# Side-chain swaps in a nanobody against a phosphatase family protein

The target is a low molecular weight phosphatase family protein: MKKKINVLFVCIANSCRSQMAEALFNELASNYAVDATAASAGTVPADDVNPSALKVLKELNIDHHSDPKILSDEMMSEADVIISMGCMASDFCPVTFIPKTQDWRINDPVSHPIEKFREVRDVIKEKVDILLQELSKSEK

The starting binder is a 116-residue nanobody (VHH): EVQLVESGGGLVQPGRSLTLSCAASGFAISTYTMGWYRQAPGKQRELVAAIWRQSTYYADSVKGRFTISRDNAKNSIYLQMNSLRPEDTALYYCAAIDRKKNKRYWGQGTQVTVSS

This is the structural model for those sequences.
Amino acid sequence: MKKKINVLFVCIANSCRSQMAEALFNELASNYAVDATAASAGTVPADDVNPSALKVLKELNIDHHSDPKILSDEMMSEADVIISMGCMASDFCPVTFIPKTQDWRINDPVSHPIEKFREVRDVIKEKVDILLQELSKSEK
Amino acid sequence: EVQLVESGGGLVQPGRSLTLSCAASGFAISTYTMGWYRQAPGKQRELVAAIWRQSTYYADSVKGRFTISRDNAKNSIYLQMNSLRPEDTALYYCAAIDRKKNKRYWGQGTQVTVSS
């Protein structure tokens, strides 16, 4: 029997890296034998998703429609897998001591040219593919 | 009632310093993530700095120039802004984030203008 797997991507602002990871995960999940979905959140959320992040997702035909949101205690408890984009070093990131948490240490493309956003998107896509492969094997 | 009141904004020349204050009432700031955001005309509001327990965060554009601090006894946070640049011109907002209640609170903002 398939079990729905909840993945949670976390960064500080929830405007770029974690939004791209959510979008890529949900787009690619159908390519794998796993019932999984992703959400994202930030410890200090921005008002809006970064426009360059939306642009580089659209280049892959992904129309992402999500807003930055607060990383709540409920979200952390409901998640089966938590992925930090790089905030795990301190008490500032409450996911640091949770055993189901991984740290991908993704470079922050904000304040860089669009080419940096494409590089970061592609790194995230590769890690998402690997994660989905791992999740599909574990369901067996 | 949660309230946040910013102060300390003004007009300053490039290269000068300014200190913003945010006085909180209705809650203890030690229990929330506290932050400073800013919004320049025609731009999205952006996170500038945040503080939680002993940890701080700074946007790359201000790292090394701005320092966030808090005083639990005065229930206030501060933003020390050194080496100010024209691009720091914005309306600066204090924010408090309650992860347990899934709420974010805002002040009215204080204007900082950096102009020669």
């Amino acid at each position: 029997m398939k079990k729905k797997i909840n993945v949670l991507f976390v960064c500080i602002a929830n405007s770029c890296r974690s939004q791209m990871a959510e979008a890529l995960f949900n787009e690619l999940a159908s390519n794998y034998a796993v019932d999984a979905t992703a959400a994202s959140a930030g410890t200090v959320p921005a008002d809006d998703v970064n426009p360059s992040a939306l642009k580089v997702l659209k280049e892959l035909n992904i129309d992402h429609h999500s807003d930055p949101k607060i990383l709540s205690d409920e979200m952390m408890s409901e998640a089966d897998v938590i992925i930090s984009m790089g905030c795990m070093a301190s008490d500032f990131c409450p996911v640091t001591f949770i055993p189901k948490t991984q740290d991908w240490r993704i470079n922050d493309p904000v304040s860089h040219p669009i080419e940096k956003f494409r590089e970061v998107r592609d790194v995230i896509k590769e890690k998402v593919d690997i994660l989905l492969q791992e999740l599909s094997k574990s369901e067996k | 009632e949660v309230q946040l009141v910013e102060s300390g904004g003004g007009l300053v020349q490039p290269g000068r310093s300014l200190t913003l204050s945010c006085a909180a009432s209705g809650f203890a700031i030690s229990t929330y993530t506290m932050g400073w955001y800013r919004q320049a005309p025609g731009k999205q509001r952006e996170l500038v700095a945040a503080i939680w327990r002993q940890s701080t965060y700074y946007a790359d554009s201000v790292k090394g120039r701005f320092t966030i601090s808090r005083d639990n006894a005065k229930n206030s946070i501060y933003l020390q802004m050194n080496s100010l640049r024209p691009e720091d011109t914005a309306l600066y907002y204090c924010a408090a984030i309650d992860r347990k209640k899934n709420k974010r609170y805002w002040g009215q903002g204080t204007q900082v203008t950096v102009s020669s």

The site lies mostly on target loops. At the start, the binder's T33, A50, W52, S55 and Y57 gather around target F92, while its Y37, L47, A50 and I97 meet target V44. The binder's R45 and R104 form salt bridges with target D47, and its R99 pairs with target D73. Numbering runs sequentially along each chain and follows no antibody scheme.

Every structure here is predicted, and every verdict on binding is computed from those structures rather than measured. Each variant is made from the best design so far, called the baseline, and compared with it.

## N102→Q

Q: Assuming the N102→Q variant were built, would it beat the baseline at binding the target?

A: Most likely, yes, and by a wide predicted margin. In CDR3, N102 only grazes target I70. Glutamine, longer by a carbon, rests against target I70 and S72 and hydrogen-bonds to the I70 backbone, so reach probably matters. Elsewhere, binder W52 and S55 pick up target D91, while R99 leaves target P94. Q102 joins the baseline.

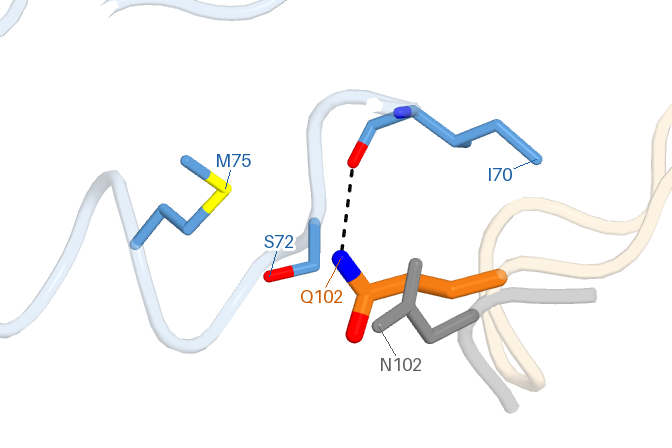
N102→Q beside target I70, S72 and M75, with the old side chain gray, the new one orange and target residues blue. The close-ups each come from a single predicted structure, whose polar contacts are dashed; the description keeps to bonds found in a majority of the models.

## Y57→M and I97→Y

Q: Do Y57→M and I97→Y together reduce the binder's affinity?

A: Yes, predicted affinity drops sharply. In the baseline, CDR2's Y57 lies against target I12 and F92, and CDR3's I97 against target V44 and I70. The variant cannot be placed reliably on the target, so no new contacts explain the loss, and neither swap can be singled out. Both are dropped.

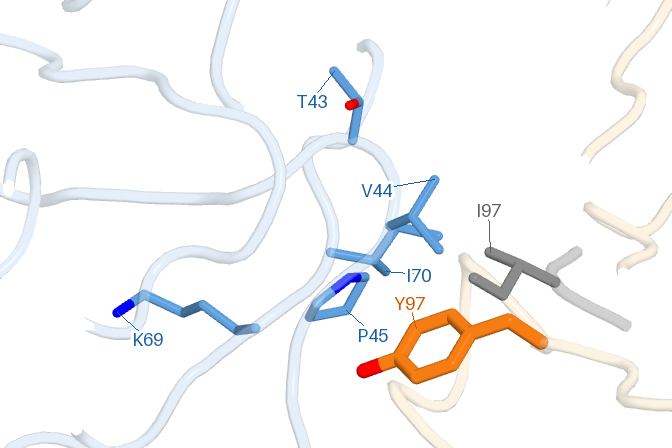
I97→Y with target T43, V44, P45, K69 and I70.

## I97→V

Q: If we make I97→V, do we lose affinity?

A: Yes, computed affinity falls steeply. Valine is just a carbon smaller than isoleucine, yet the binder no longer has a convincing modelled position. Perhaps the full side chain is needed to span target V44 and I70. I97 stays.

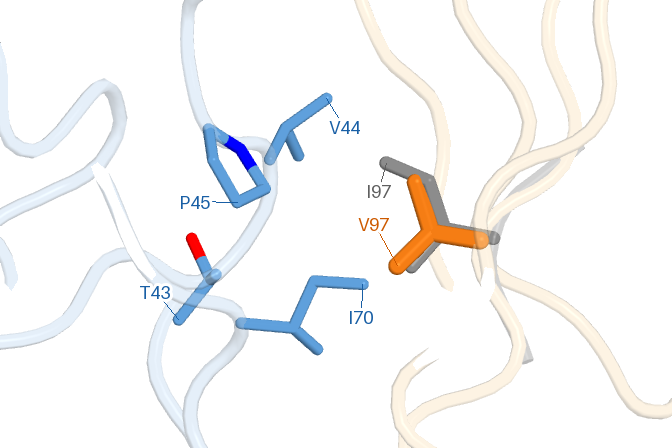
I97→V with target T43, V44, P45 and I70.

## W52→F

Q: Suppose someone made the W52→F swap. Would that be an upgrade for binding?

A: Yes, a predicted upgrade. Either ring at this CDR2 position contacts target D91 and F92. With phenylalanine, however, binder R53 also settles against D91, and Q54 and S55 gain backbone hydrogen bonds to it. The smaller ring may let the loop fit more closely around the aspartate. F52 is carried forward.

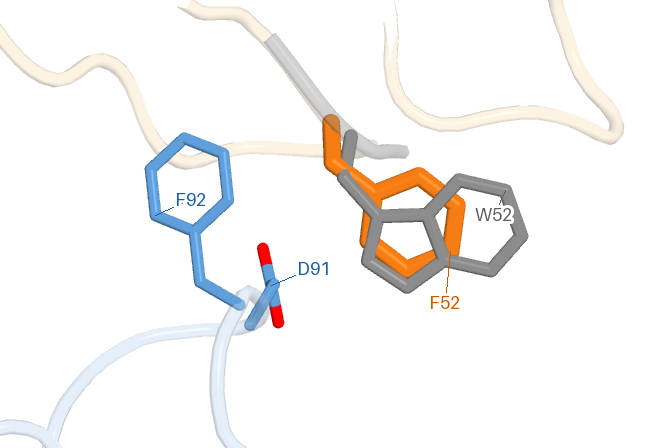
W52→F with target D91 and F92.

## T33→I

Q: Could T33→I give the binder a tighter hold on the target?

A: No, the modelled hold stays similar. In CDR1, threonine touches target F92. Isoleucine also reaches target V44, and binder Y37 gains packing against target P45. Added contact does not always improve a prediction, and the baseline is unchanged.

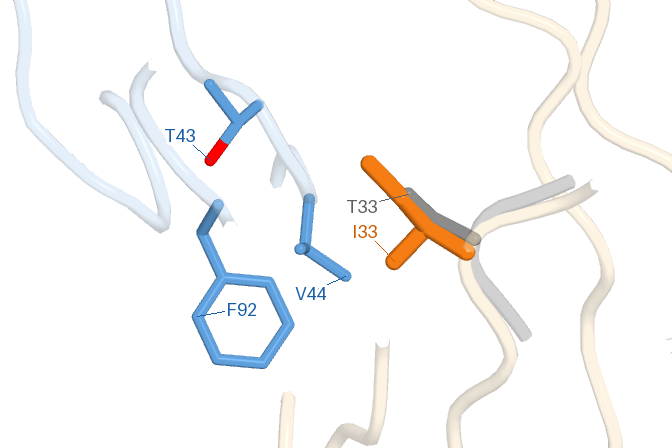
T33→I with target T43, V44 and F92.

## I29→V

Q: If the I29→V variant were built, would it outdo the baseline?

A: Probably not; they are predicted to be even. Neither side chain at this CDR1 position keeps in contact with the target, which may explain the tolerance. Binder Y37 gains packing with target P45, while I97 loses target V44. The swap is not kept.

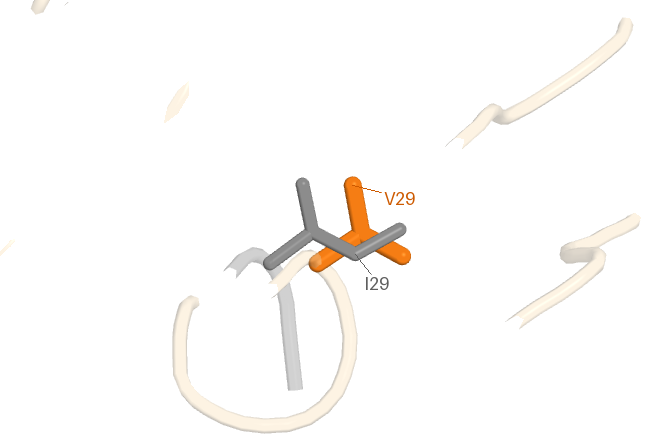
I29→V, with no target residue near enough to draw.

## I97→V and R99→L

Q: Does combining I97→V with R99→L reduce affinity?

A: Yes, it greatly reduces the expected affinity. Baseline I97 meets target V44 and I70, while R99, also in CDR3, lies along target L71 and P94 and pairs with D73. No trustworthy complex emerges for the variant. Leucine cannot form a salt bridge, but I97→V already did great harm alone, so leucine's share is unknown. Neither is kept.

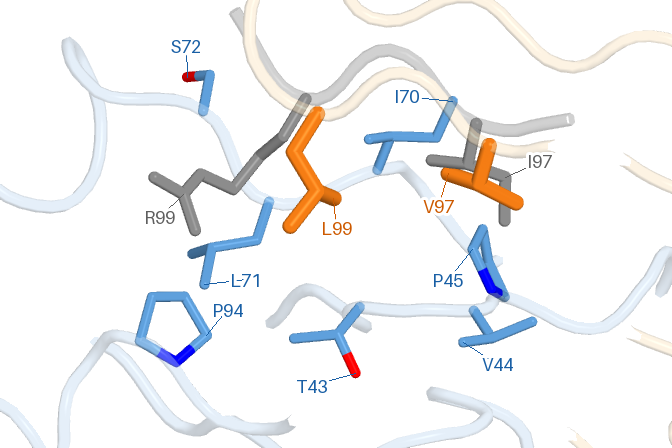
R99→L and I97→V with target V44, I70, L71 and P94, among others.

## R104→I

Q: If we make R104→I, do we lose affinity?

A: Yes, predicted affinity falls. This CDR3 arginine touches target P45, hydrogen-bonds to its backbone and forms a salt bridge with target D47. Isoleucine offers only nonpolar contact, with target P45 and I70. That apparently cannot replace the polar bonds, even with binder R99 now reaching I70. R104 remains.

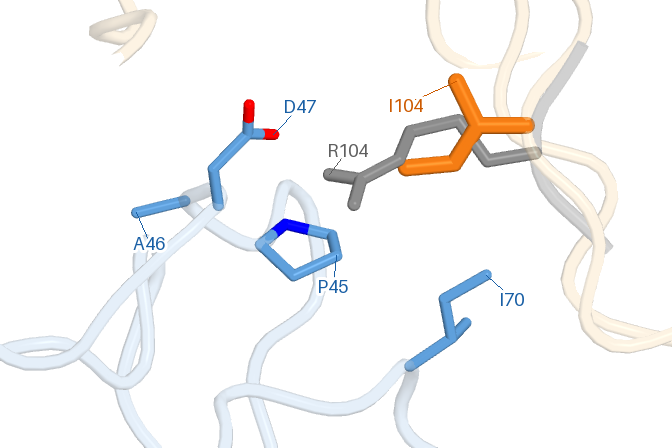
R104→I with target P45, A46, D47 and I70.

## A50→I and Y57→M

Q: Suppose someone introduced both A50→I and Y57→M. Would binding get an upgrade?

A: No, a severe downgrade is predicted. In CDR2, A50 sits against target V44 and F92, and Y57 against target I12 and F92. The variant's placement is too uncertain to read contacts from. Isoleucine might crowd a space suited to alanine, but the swaps' effects cannot be separated. Both are discarded.

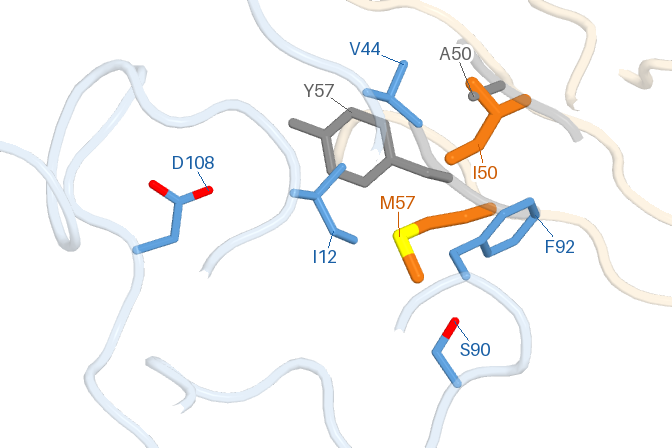
Y57→M and A50→I with target I12, V44, S90, F92 and D108.

## Q54→W and Y57→M

Q: Could Q54→W with Y57→M tighten the binder's hold?

A: No, the computed hold is looser. M57 still meets target I12 and F92, but W54 lacks the backbone hydrogen bond that Q54 makes to target D91. Its CDR2 neighbours F52, R53 and S55 also lose contacts with D91, although R104 gains a hydrogen bond to the backbone of target A46. A disturbed loop is a plausible cause, with neither swap isolated. The baseline stands.

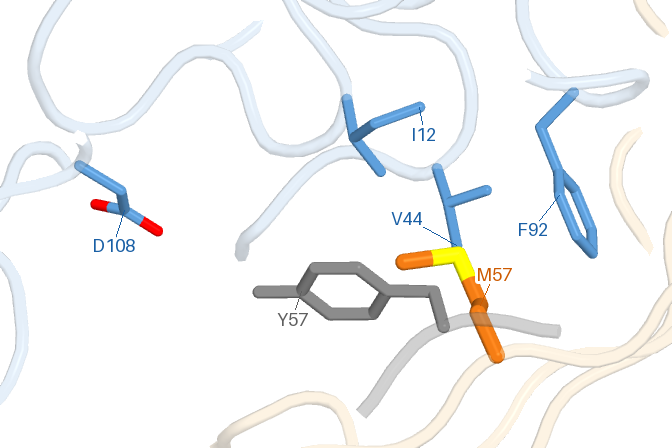
Y57→M with target I12, V44, F92 and D108.

## K103→V

Q: Assuming the K103→V variant were built, would it bind better than the baseline?

A: Probably not; it is predicted to fall short. Lysine and valine at this CDR3 position both merely brush target I70, so the contacts do not explain the result. K103 is retained.

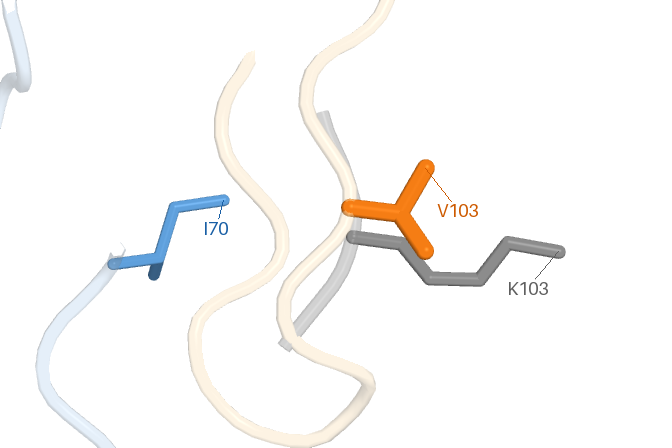
K103→V with target I70.

## I97→M

Q: Does I97→M reduce the binder's affinity for the target?

A: Yes, it lowers the modelled affinity. Methionine touches target V44 and I70 just as isoleucine does, so the partners alone give no explanation. A flexible, unbranched chain may fill the space less snugly. The baseline keeps I97.

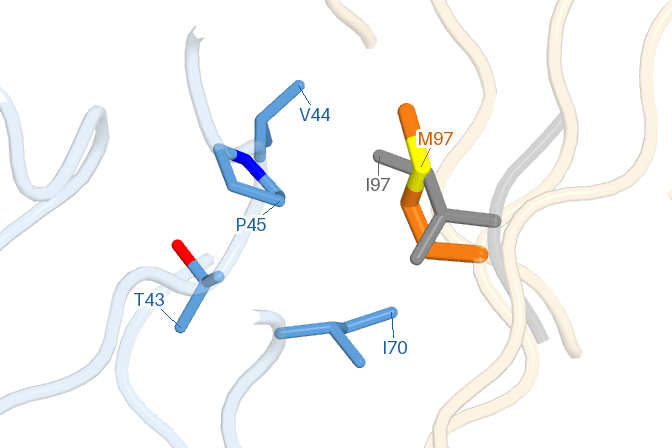
I97→M with target T43, V44, P45 and I70.

## R53→E

Q: If we make R53→E, does it cost affinity?

A: Yes, predicted affinity falls a long way. Arginine in CDR2 rests against target D91, whereas glutamate finds no lasting partner. Binder F52 also loses D91, and the backbone hydrogen bonds from Q54 and S55 disappear. Repulsion between the negative charges probably pushes the loop away. R53 stays.

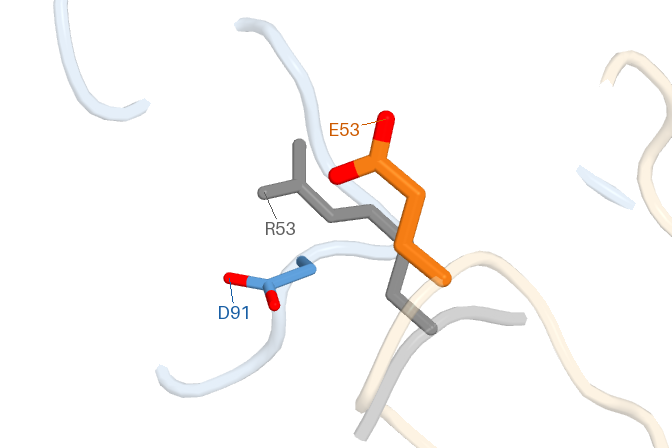
R53→E with target D91.

## I97→N

Q: Suppose someone swapped in I97→N. Would that be an upgrade?

A: No, it is a large computed downgrade. Asparagine keeps target V44 but loses I70, and its polar amide likely suits these greasy partners poorly. New contacts from binder T33 to target V44 and from R104 to the backbone of target A46 do not make up the difference. The swap is dropped.

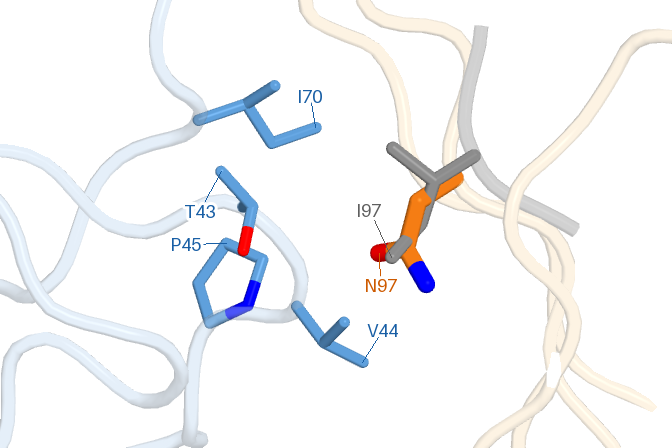
I97→N with target T43, V44, P45 and I70.

## Y32→L and T33→I

Q: Could Y32→L and T33→I together give a tighter hold?

A: Yes, a tighter hold is predicted. In CDR1, position 32 has no stable target contact before or after, while I33 adds target V44 to F92. CDR3 gains contacts too: R99 reaches target I70, K100 forms a salt bridge with target D73, and Q102 hydrogen-bonds to the backbone of target L71. Since T33→I alone was a wash, L32 seems to help indirectly, either by itself or with I33. Both enter the baseline.

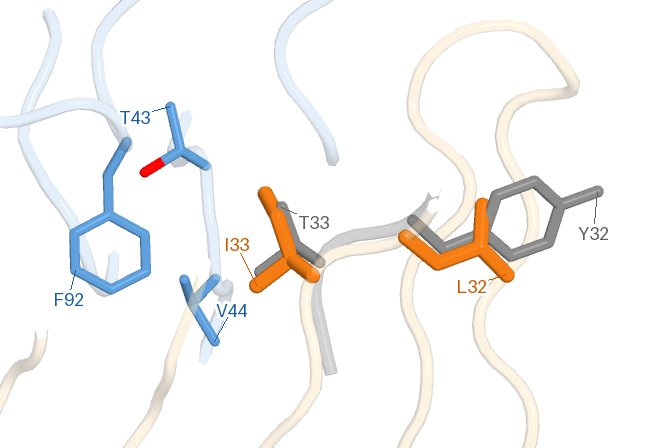
T33→I and Y32→L with target T43, V44 and F92.

## Y57→T and Q102→M

Q: Would a variant built with Y57→T and Q102→M beat the baseline?

A: Probably not; it is expected to bind less well. T57 keeps target I12 and F92, while M102 retains target S72 but loses I70 and the hydrogen bond to L71. Binder I33, D60 and R99 also lose target V44, H112 and I70, respectively. Methionine has no amide to bond with the backbone, which may contribute, but either swap could be responsible. Neither is kept.

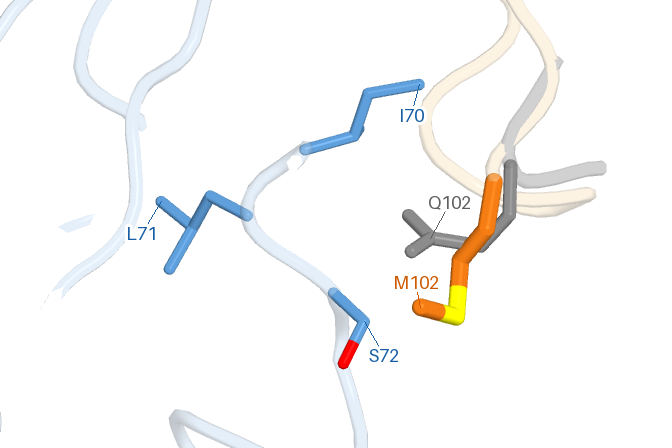
Q102→M with target I70, L71 and S72.

## R53→E with L32 and I33 in place

Q: Does R53→E reduce affinity now that the baseline carries L32 and I33?

A: Yes, the predicted reduction is again large. Glutamate gives up arginine's contact with target D91, binder Q54 and S55 lose their backbone hydrogen bonds to it, and S55 leaves target S90. The repeat in another background supports the idea of charge repulsion. R53 remains.

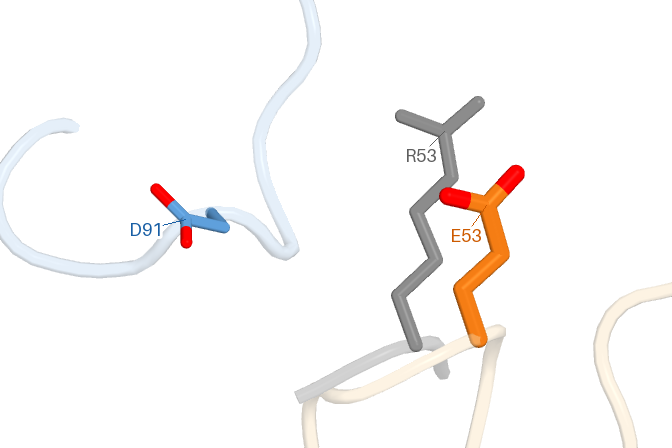
R53→E beside target D91.

## R99→T

Q: If we make R99→T, do we lose affinity?

A: Yes, computed affinity drops heavily. Arginine stretches along target I70, L71 and P94 and forms a salt bridge with D73, whereas threonine reaches only I70. Binder Q102 also loses its bond to L71, and I33 trades target V44 for T43. Both length and charge probably count here. The swap is not kept.

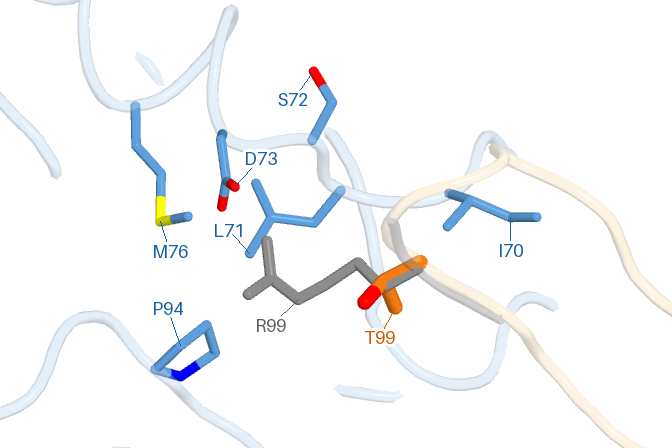
R99→T with target I70, L71, S72, D73, M76 and P94.

## The resulting design

The best design carries Y32→L, T33→I, W52→F and N102→Q. It is predicted to bind far better than the start, and its interface is modelled with confidence.

Its sequence is: EVQLVESGGGLVQPGRSLTLSCAASGFAISTLIMGWYRQAPGKQRELVAAIFRQSTYYADSVKGRFTISRDNAKNSIYLQMNSLRPEDTALYYCAAIDRKKQKRYWGQGTQVTVSS

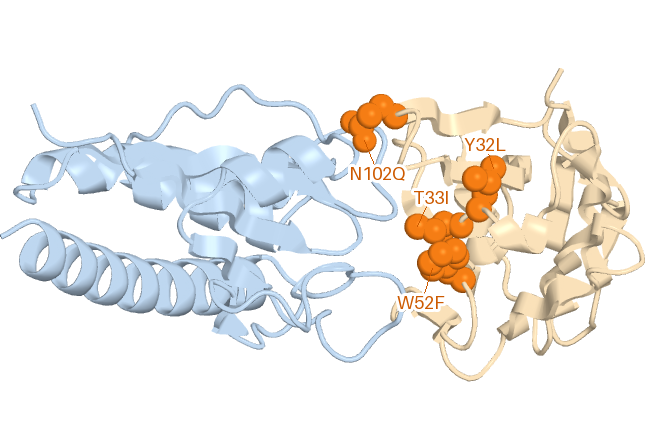
The whole final complex, with the target pale blue, the binder pale orange and side chains that differ from the start as orange spheres.

## What this target wants from a binder

The predictions favor closely fitted nonpolar side chains over target V44, I70 and F92. Isoleucine at binder position 97 outperforms valine, methionine and asparagine, and phenylalanine at 52 outperforms tryptophan. I33 is favored in company with L32. A50 and Y57 are sensible to keep, though they were only changed in paired swaps.

Around that patch, the predictions favor long, positively charged binder residues facing the target's aspartates: R53 at D91, R99 and K100 at D73, and R104 and framework R45 at D47. At binder position 102, they favor glutamine, whose amide can reach the target backbone.

They disfavor a negative charge beside target D91, disturbance of the CDR2 hydrogen bonds to it, and short, uncharged replacements for binder R99 or R104. Even a position with little contact deserves care, as the predicted cost of K103→V shows.